# Nanobody changes against a Burkholderiales ATPase

The target is an ATPase with chaperone activity from Burkholderiales.

Target sequence: MSDDQLTPLPESFLALLGGRPVRGQAAQAELRGRYELCEDLASTLVPSAQALLHDDGLTEEDVLWRCHLGLAQPASGLQPGEAGWVVRRLAELLNWPCPPLDEAA

Starting nanobody, numbered sequentially: EVQLVESGGGLVQPGGSLRLSCAASGFNFKYAIMSWVRQAPGKGLEWVATIDGLIGIIDYVDSVKGRFTISRDNAKKSLYLQMNSLRAEDTAVYYCAKIDPRRDSEFYRGQGTLVTVSS

All structures and binding effects here are computed rather than measured, and may be mistaken.

## Candidate 1

Q: With the starting binder as the reference, what follows from changing tyrosine 31 to alanine and isoleucine 57 to proline?

A: Predicted affinity decreases sharply, and no reliable pose emerges. In the reference, Tyr31 in CDR1 lies against target Ser48, Ala51 and Leu52, and Ile57 in CDR2 against target Ala75 and Ser76. Alanine probably sacrifices packing, while proline may distort the backbone.

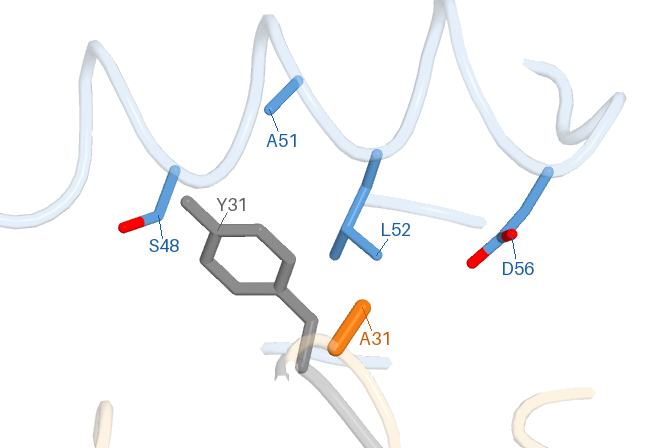
Tyrosine 31 to alanine on the reference pose (old side chain gray, new orange), with target Ser48, Ala51 and Leu52 in blue. Only one of the repeated predictions is pictured each time, with dashes for its possible hydrogen bonds; the text goes by what most predictions agree on, which may be fewer bonds.

## Candidate 2

Q: What about isoleucine 55 to leucine with isoleucine 58 to threonine?

A: Predicted binding is essentially unchanged, so the reference stays. Leucine covers the same hydrophobic patch as isoleucine, target Leu45, Gly70 and Leu71, and binder position 58 remains peripheral.

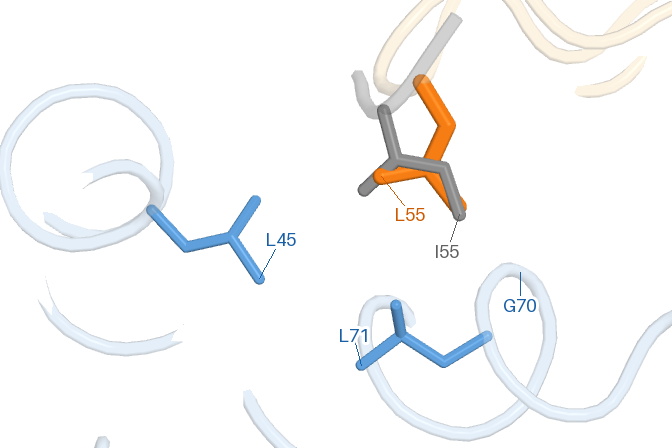
Isoleucine 55 to leucine beside target Leu45, Gly70 and Leu71.

## Candidate 3

Q: How do aspartate 52 to isoleucine and isoleucine 99 to asparagine fare?

A: Predicted binding is greatly reduced, with no dependable pose. Isoleucine cannot reproduce Asp52's salt bridge to target Arg66, a likely cost, though replacing Ile99 near target Leu69 may contribute.

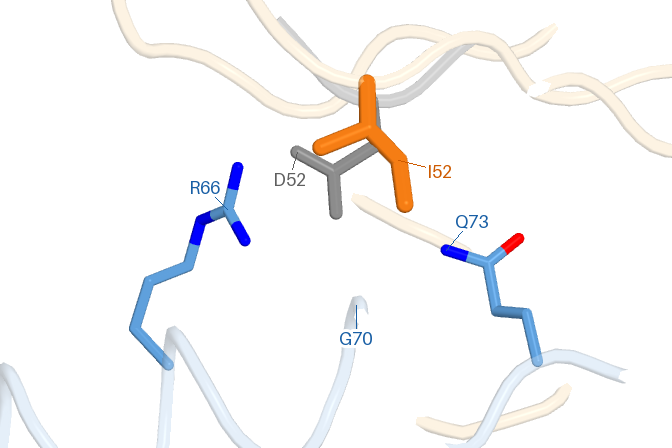
Aspartate 52 to isoleucine on the reference pose, near target Arg66.

## Candidate 4

Q: What comes of tyrosine 31 to tryptophan and leucine 54 to threonine?

A: Predicted affinity decreases steeply, and the pose becomes uncertain. Both original residues touch target Ser48 and Leu52. Tryptophan may crowd that helical surface, or threonine may cover too little of it.

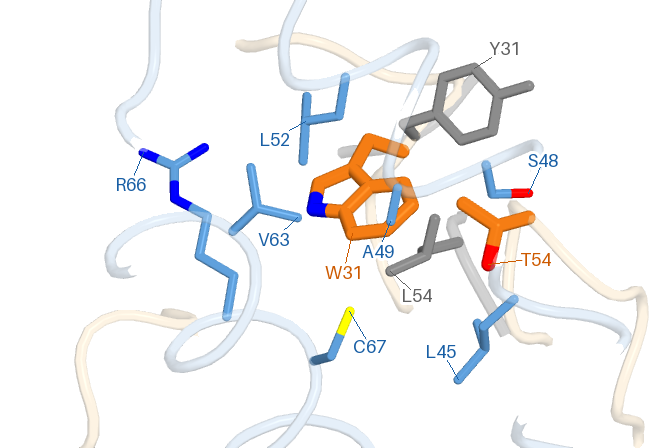
Tyrosine 31 to tryptophan and leucine 54 to threonine, facing target Ser48, Leu52 and Arg66.

## Candidate 5

Q: What happens with isoleucine 55 to leucine and aspartate 104 to arginine?

A: Predicted affinity increases, and this becomes the reference. Where Asp104 has no stable contact, Arg104 in CDR3 forms salt bridges with target Glu61 and Asp62 and rests against Trp65, although binder Arg102 gives up its own bridge. Leu55 keeps isoleucine's contacts, so charge complementarity is the likelier cause.

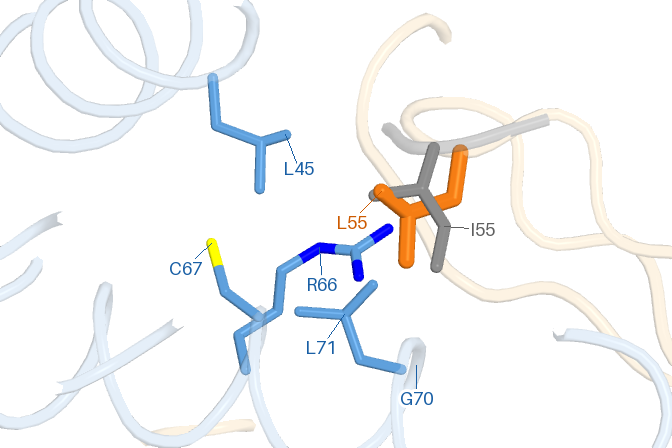
Isoleucine 55 to leucine among target Leu45, Cys67 and Leu71.

## Candidate 6

Q: What do isoleucine 33 to threonine and aspartate 59 to tyrosine do?

A: They greatly reduce predicted binding and leave the pose unresolved. Threonine may weaken Ile33's packing against target Arg66 and Leu69, while tyrosine may be too bulky where Asp59 meets target Ala75.

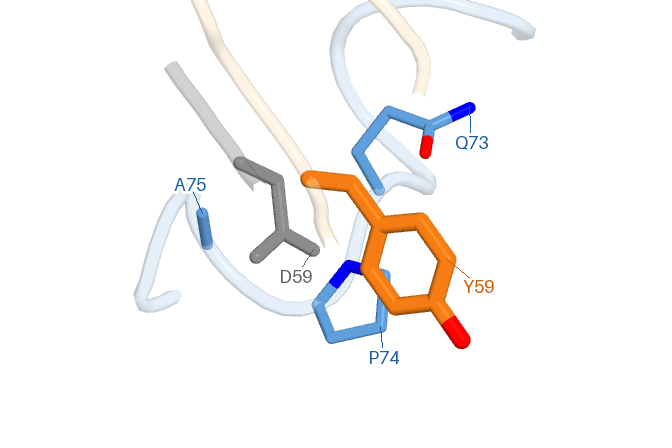
Aspartate 59 to tyrosine near target Gln73, Pro74 and Ala75.

## Candidate 7

Q: How does leucine 55 to isoleucine with arginine 104 to glycine compare?

A: Predicted binding is reduced. Binder position 55 keeps its partners, but glycine cannot reach target Glu61, Asp62 or Trp65. Binder Arg102 regains its bridge to target Asp62, apparently without making up the loss.

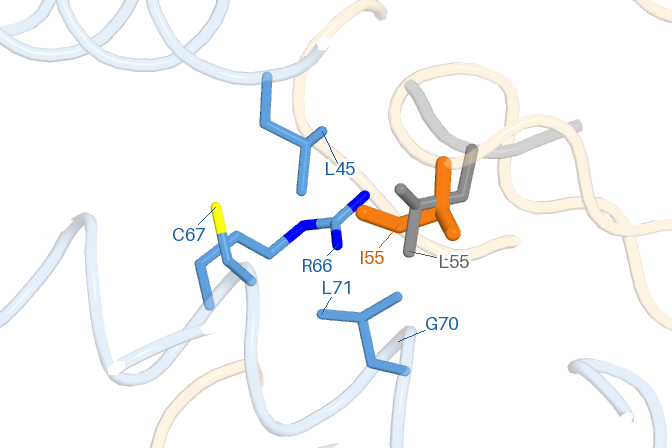
Leucine 55 to isoleucine against target Leu45, Gly70 and Leu71.

## Candidate 8

Q: What about leucine 55 to histidine and arginine 102 to tryptophan?

A: A large decrease in predicted affinity follows, without a trustworthy pose. Histidine brings polarity to target Leu45 and Leu71, while tryptophan replaces an arginine that hydrogen-bonds to the target's Asp56 backbone. Either could be responsible.

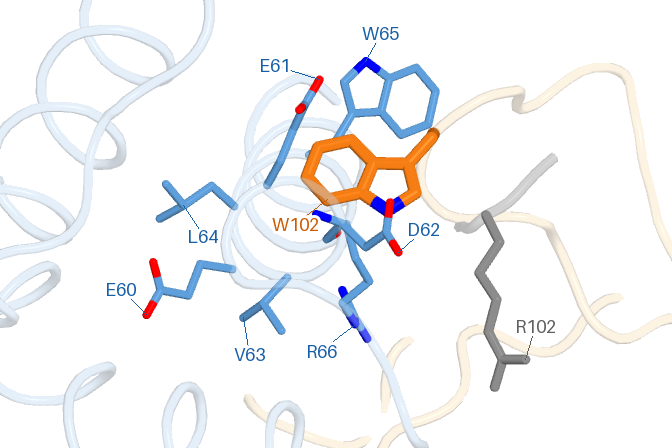
Arginine 102 to tryptophan on the reference pose, near target Glu61, Asp62 and Trp65.

## Candidate 9

Q: What results from aspartate 52 to glutamine and leucine 54 to glutamate?

A: Predicted binding is much reduced, and the binder cannot be placed reliably. Glutamine lacks the charge that pairs with target Arg66, and glutamate probably suits the surface around target Leu45 poorly.

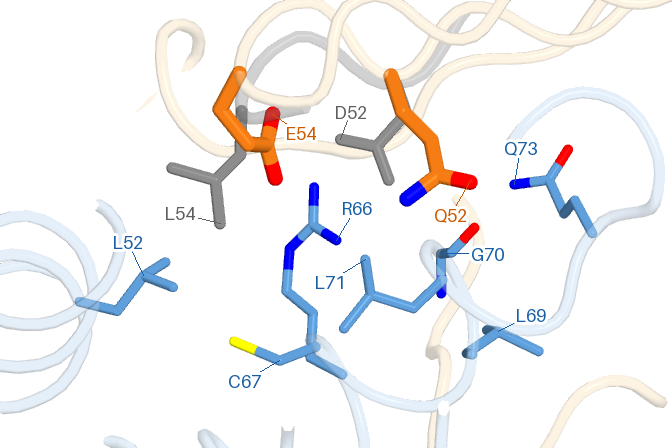
Aspartate 52 to glutamine and leucine 54 to glutamate on the reference pose, around target Arg66.

## Candidate 10

Q: How do phenylalanine 27 to asparagine and isoleucine 99 to valine fare?

A: Predicted binding is improved, and both changes enter the reference. Asn27 hydrogen-bonds to target Asp56, which phenylalanine only grazes. Val99 retains contact with target Leu69 and adds Trp65. Either change may account for the gain.

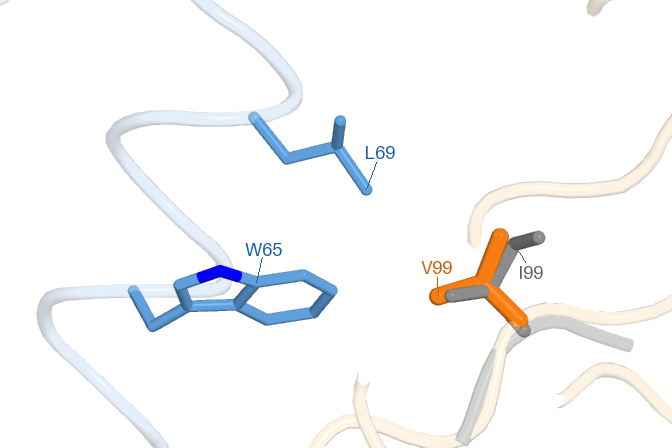
Isoleucine 99 to valine beside target Trp65 and Leu69.

## Candidate 11

Q: What follows from isoleucine 58 to valine and arginine 104 to asparagine?

A: Predicted affinity decreases. Binder position 58 hardly meets the target either way, so the probable cause is short, neutral Asn104 losing the salt bridges to target Glu61 and Asp62.

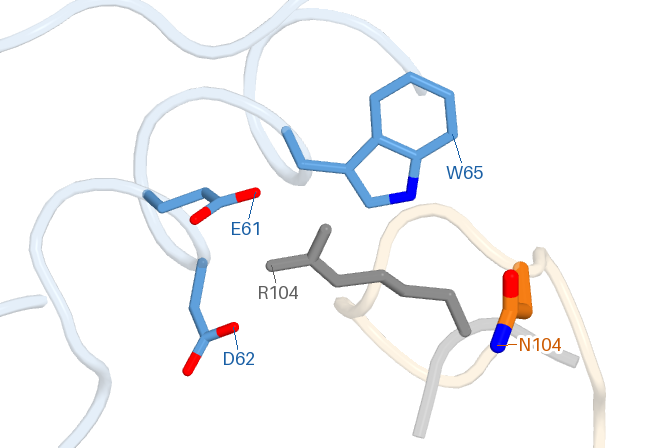
Arginine 104 to asparagine opposite target Glu61, Asp62 and Trp65.

## Candidate 12

Q: What happens with asparagine 27 to phenylalanine and arginine 104 to proline?

A: The pair reduces predicted binding. Phe27 forfeits the hydrogen bond to target Asp56, and Pro104 trades arginine's salt bridges for contact with target Leu69, seemingly a poor exchange.

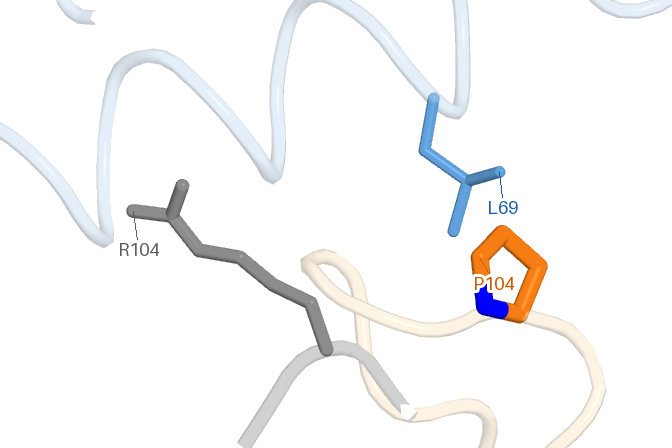
Arginine 104 to proline near target Leu69, with the reference overlaid on the new pose.

## Candidate 13

Q: What do tyrosine 31 to isoleucine and isoleucine 33 to tyrosine do?

A: Predicted binding stays about level, and neither is kept. Ile31 loses target Ala51 but retains Leu52 and the backbone hydrogen bond to Arg66. Tyr33 preserves isoleucine's packing and hydrogen-bonds to target Gln73, while binder Asp52 loses that partner. Gains and losses may cancel.

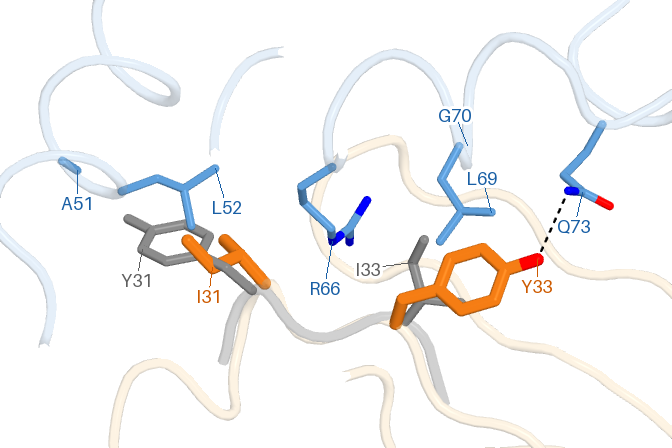
Tyrosine 31 to isoleucine and isoleucine 33 to tyrosine, along target Leu52, Arg66 and Gln73.

## Candidate 14

Q: What about isoleucine 33 to asparagine with aspartate 100 to leucine?

A: Predicted affinity decreases greatly, leaving no convincing pose. Asparagine, like threonine, may offer target Arg66 and Leu69 too little nonpolar surface. Asp100 only skims target Trp65, but could help shape CDR3.

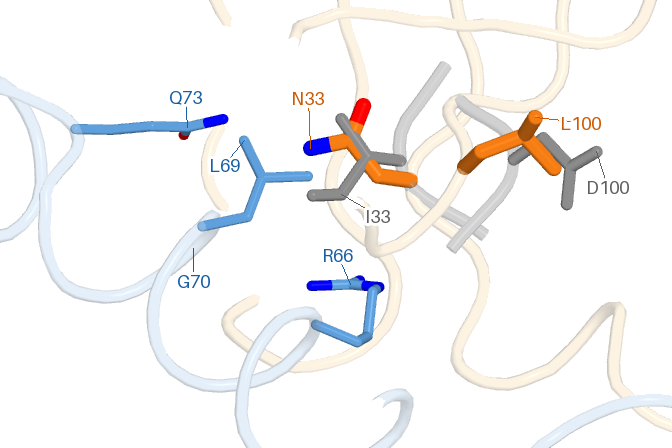
Isoleucine 33 to asparagine and aspartate 100 to leucine, with target Arg66 and Leu69.

## Candidate 15

Q: What comes of asparagine 27 to phenylalanine and isoleucine 57 to tryptophan?

A: Predicted affinity increases, making this the reference. Trp57 keeps contact with target Ala75 and Ser76, extends to Gly70 and Gln73, and hydrogen-bonds to the Gly70 backbone. Since Phe27 loses the hydrogen bond to target Asp56, the broad indole ring probably supplies the gain.

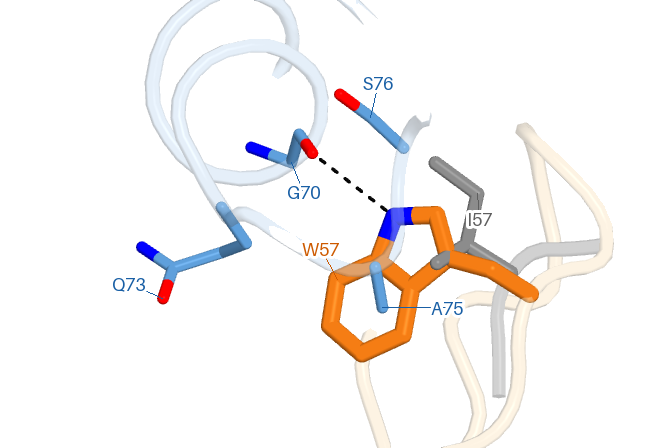
Isoleucine 57 to tryptophan against target Gly70, Gln73, Ala75 and Ser76.

## Candidate 16

Q: How do aspartate 52 to threonine and isoleucine 58 to leucine fare?

A: Predicted binding is severely reduced, with the pose in doubt. Binder Ile58 is peripheral, so suspicion again falls on losing the salt bridge to target Arg66.

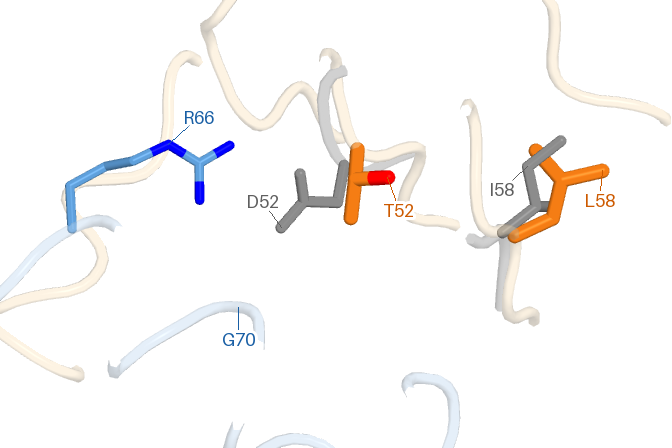
Aspartate 52 to threonine and isoleucine 58 to leucine on the reference pose, with target Arg66 and Gly70.

## Candidate 17

Q: What results from alanine 32 to tyrosine and arginine 102 to histidine?

A: Predicted affinity decreases. Tyr32 gains contact with target Leu52, and His102 swaps packing against target Leu58 for a hydrogen bond to Asp62. Binder Asn28 loses its packing against target Asp55. These mixed shifts give no clear explanation.

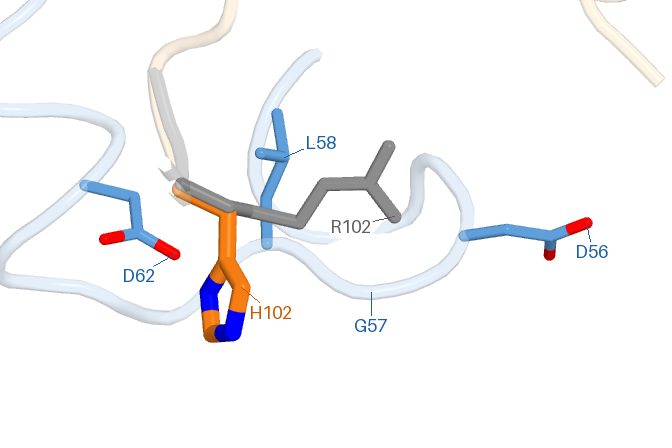
Arginine 102 to histidine near target Leu58 and Asp62.

## Candidate 18

Q: What happens with tryptophan 57 to leucine and arginine 104 to tyrosine?

A: Predicted binding is strongly reduced. Leu57 touches target Ala75 and Ser76 but loses Gly70 and Gln73. Tyr104 meets target Leu69 instead of Glu61, Asp62 and Trp65. Both losses plausibly matter.

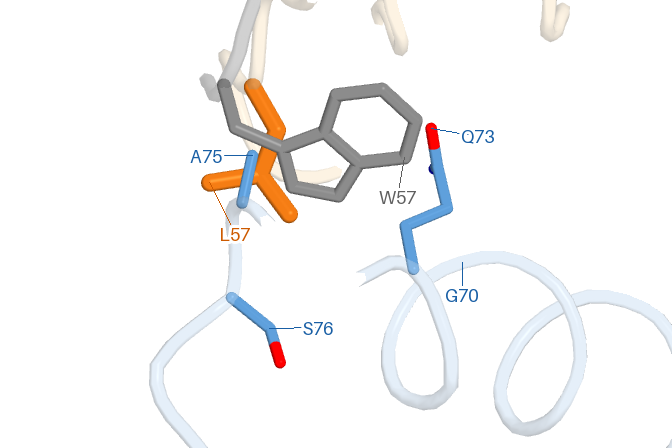
Tryptophan 57 to leucine beside target Gly70, Gln73, Ala75 and Ser76.

## Candidate 19

Q: What about arginine 102 to serine with arginine 104 to tyrosine?

A: Predicted affinity decreases sharply. Ser102 loses the packing against target Leu58, and Tyr104 finds no lasting partner. Removing both positive charges probably weakens attraction to the target's acidic patch.

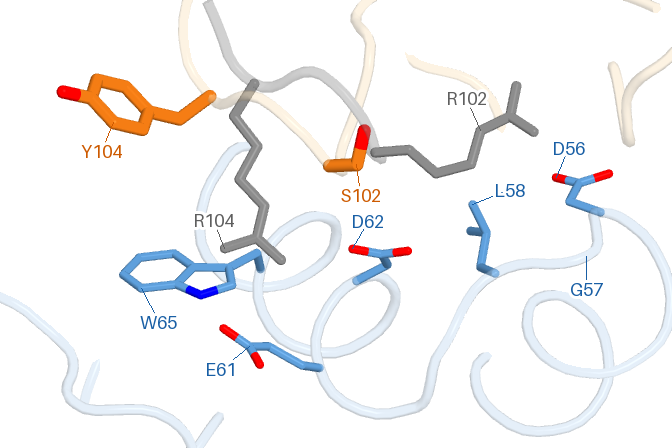
Arginine 102 to serine and arginine 104 to tyrosine, facing target Leu58, Glu61 and Asp62.

## What the predictions favor

Candidate 15 is the best design, with predicted binding greatly improved over the start. It carries isoleucine 55 to leucine, isoleucine 57 to tryptophan, isoleucine 99 to valine and aspartate 104 to arginine.

Final sequence: EVQLVESGGGLVQPGGSLRLSCAASGFNFKYAIMSWVRQAPGKGLEWVATIDGLLGWIDYVDSVKGRFTISRDNAKKSLYLQMNSLRAEDTAVYYCAKVDPRRRSEFYRGQGTLVTVSS

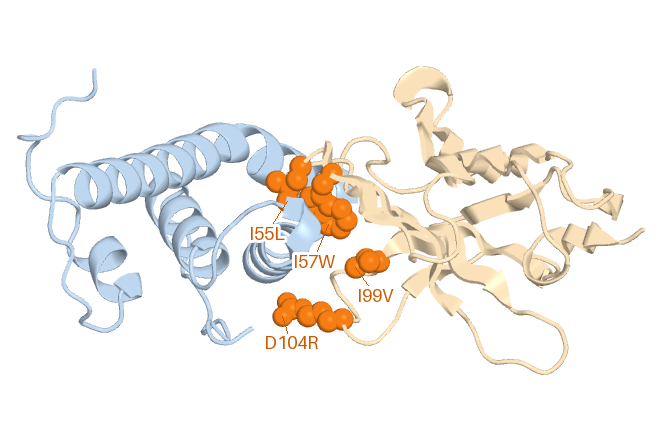
The final complex, with the target pale blue, the binder pale orange and changed side chains as orange spheres.

The predictions favor complementary charges: binder Arg104 facing target Glu61 and Asp62, and binder Asp52 facing target Arg66. Around these, they favor tryptophan at binder position 57, reaching the target's Gly70 backbone, and aliphatic side chains at binder positions 54, 55 and 99 against the helices. Binder positions 31 and 33 appear to need substantial nonpolar surface, with tyrosine and isoleucine tolerated in either order.

They disfavor neutralizing binder Asp52, replacing Arg102 or Arg104, shrinking Trp57, and placing polar residues at 54 or 55 or small ones at 31 or 33. Because the changes come in pairs, each single-position preference remains an inference.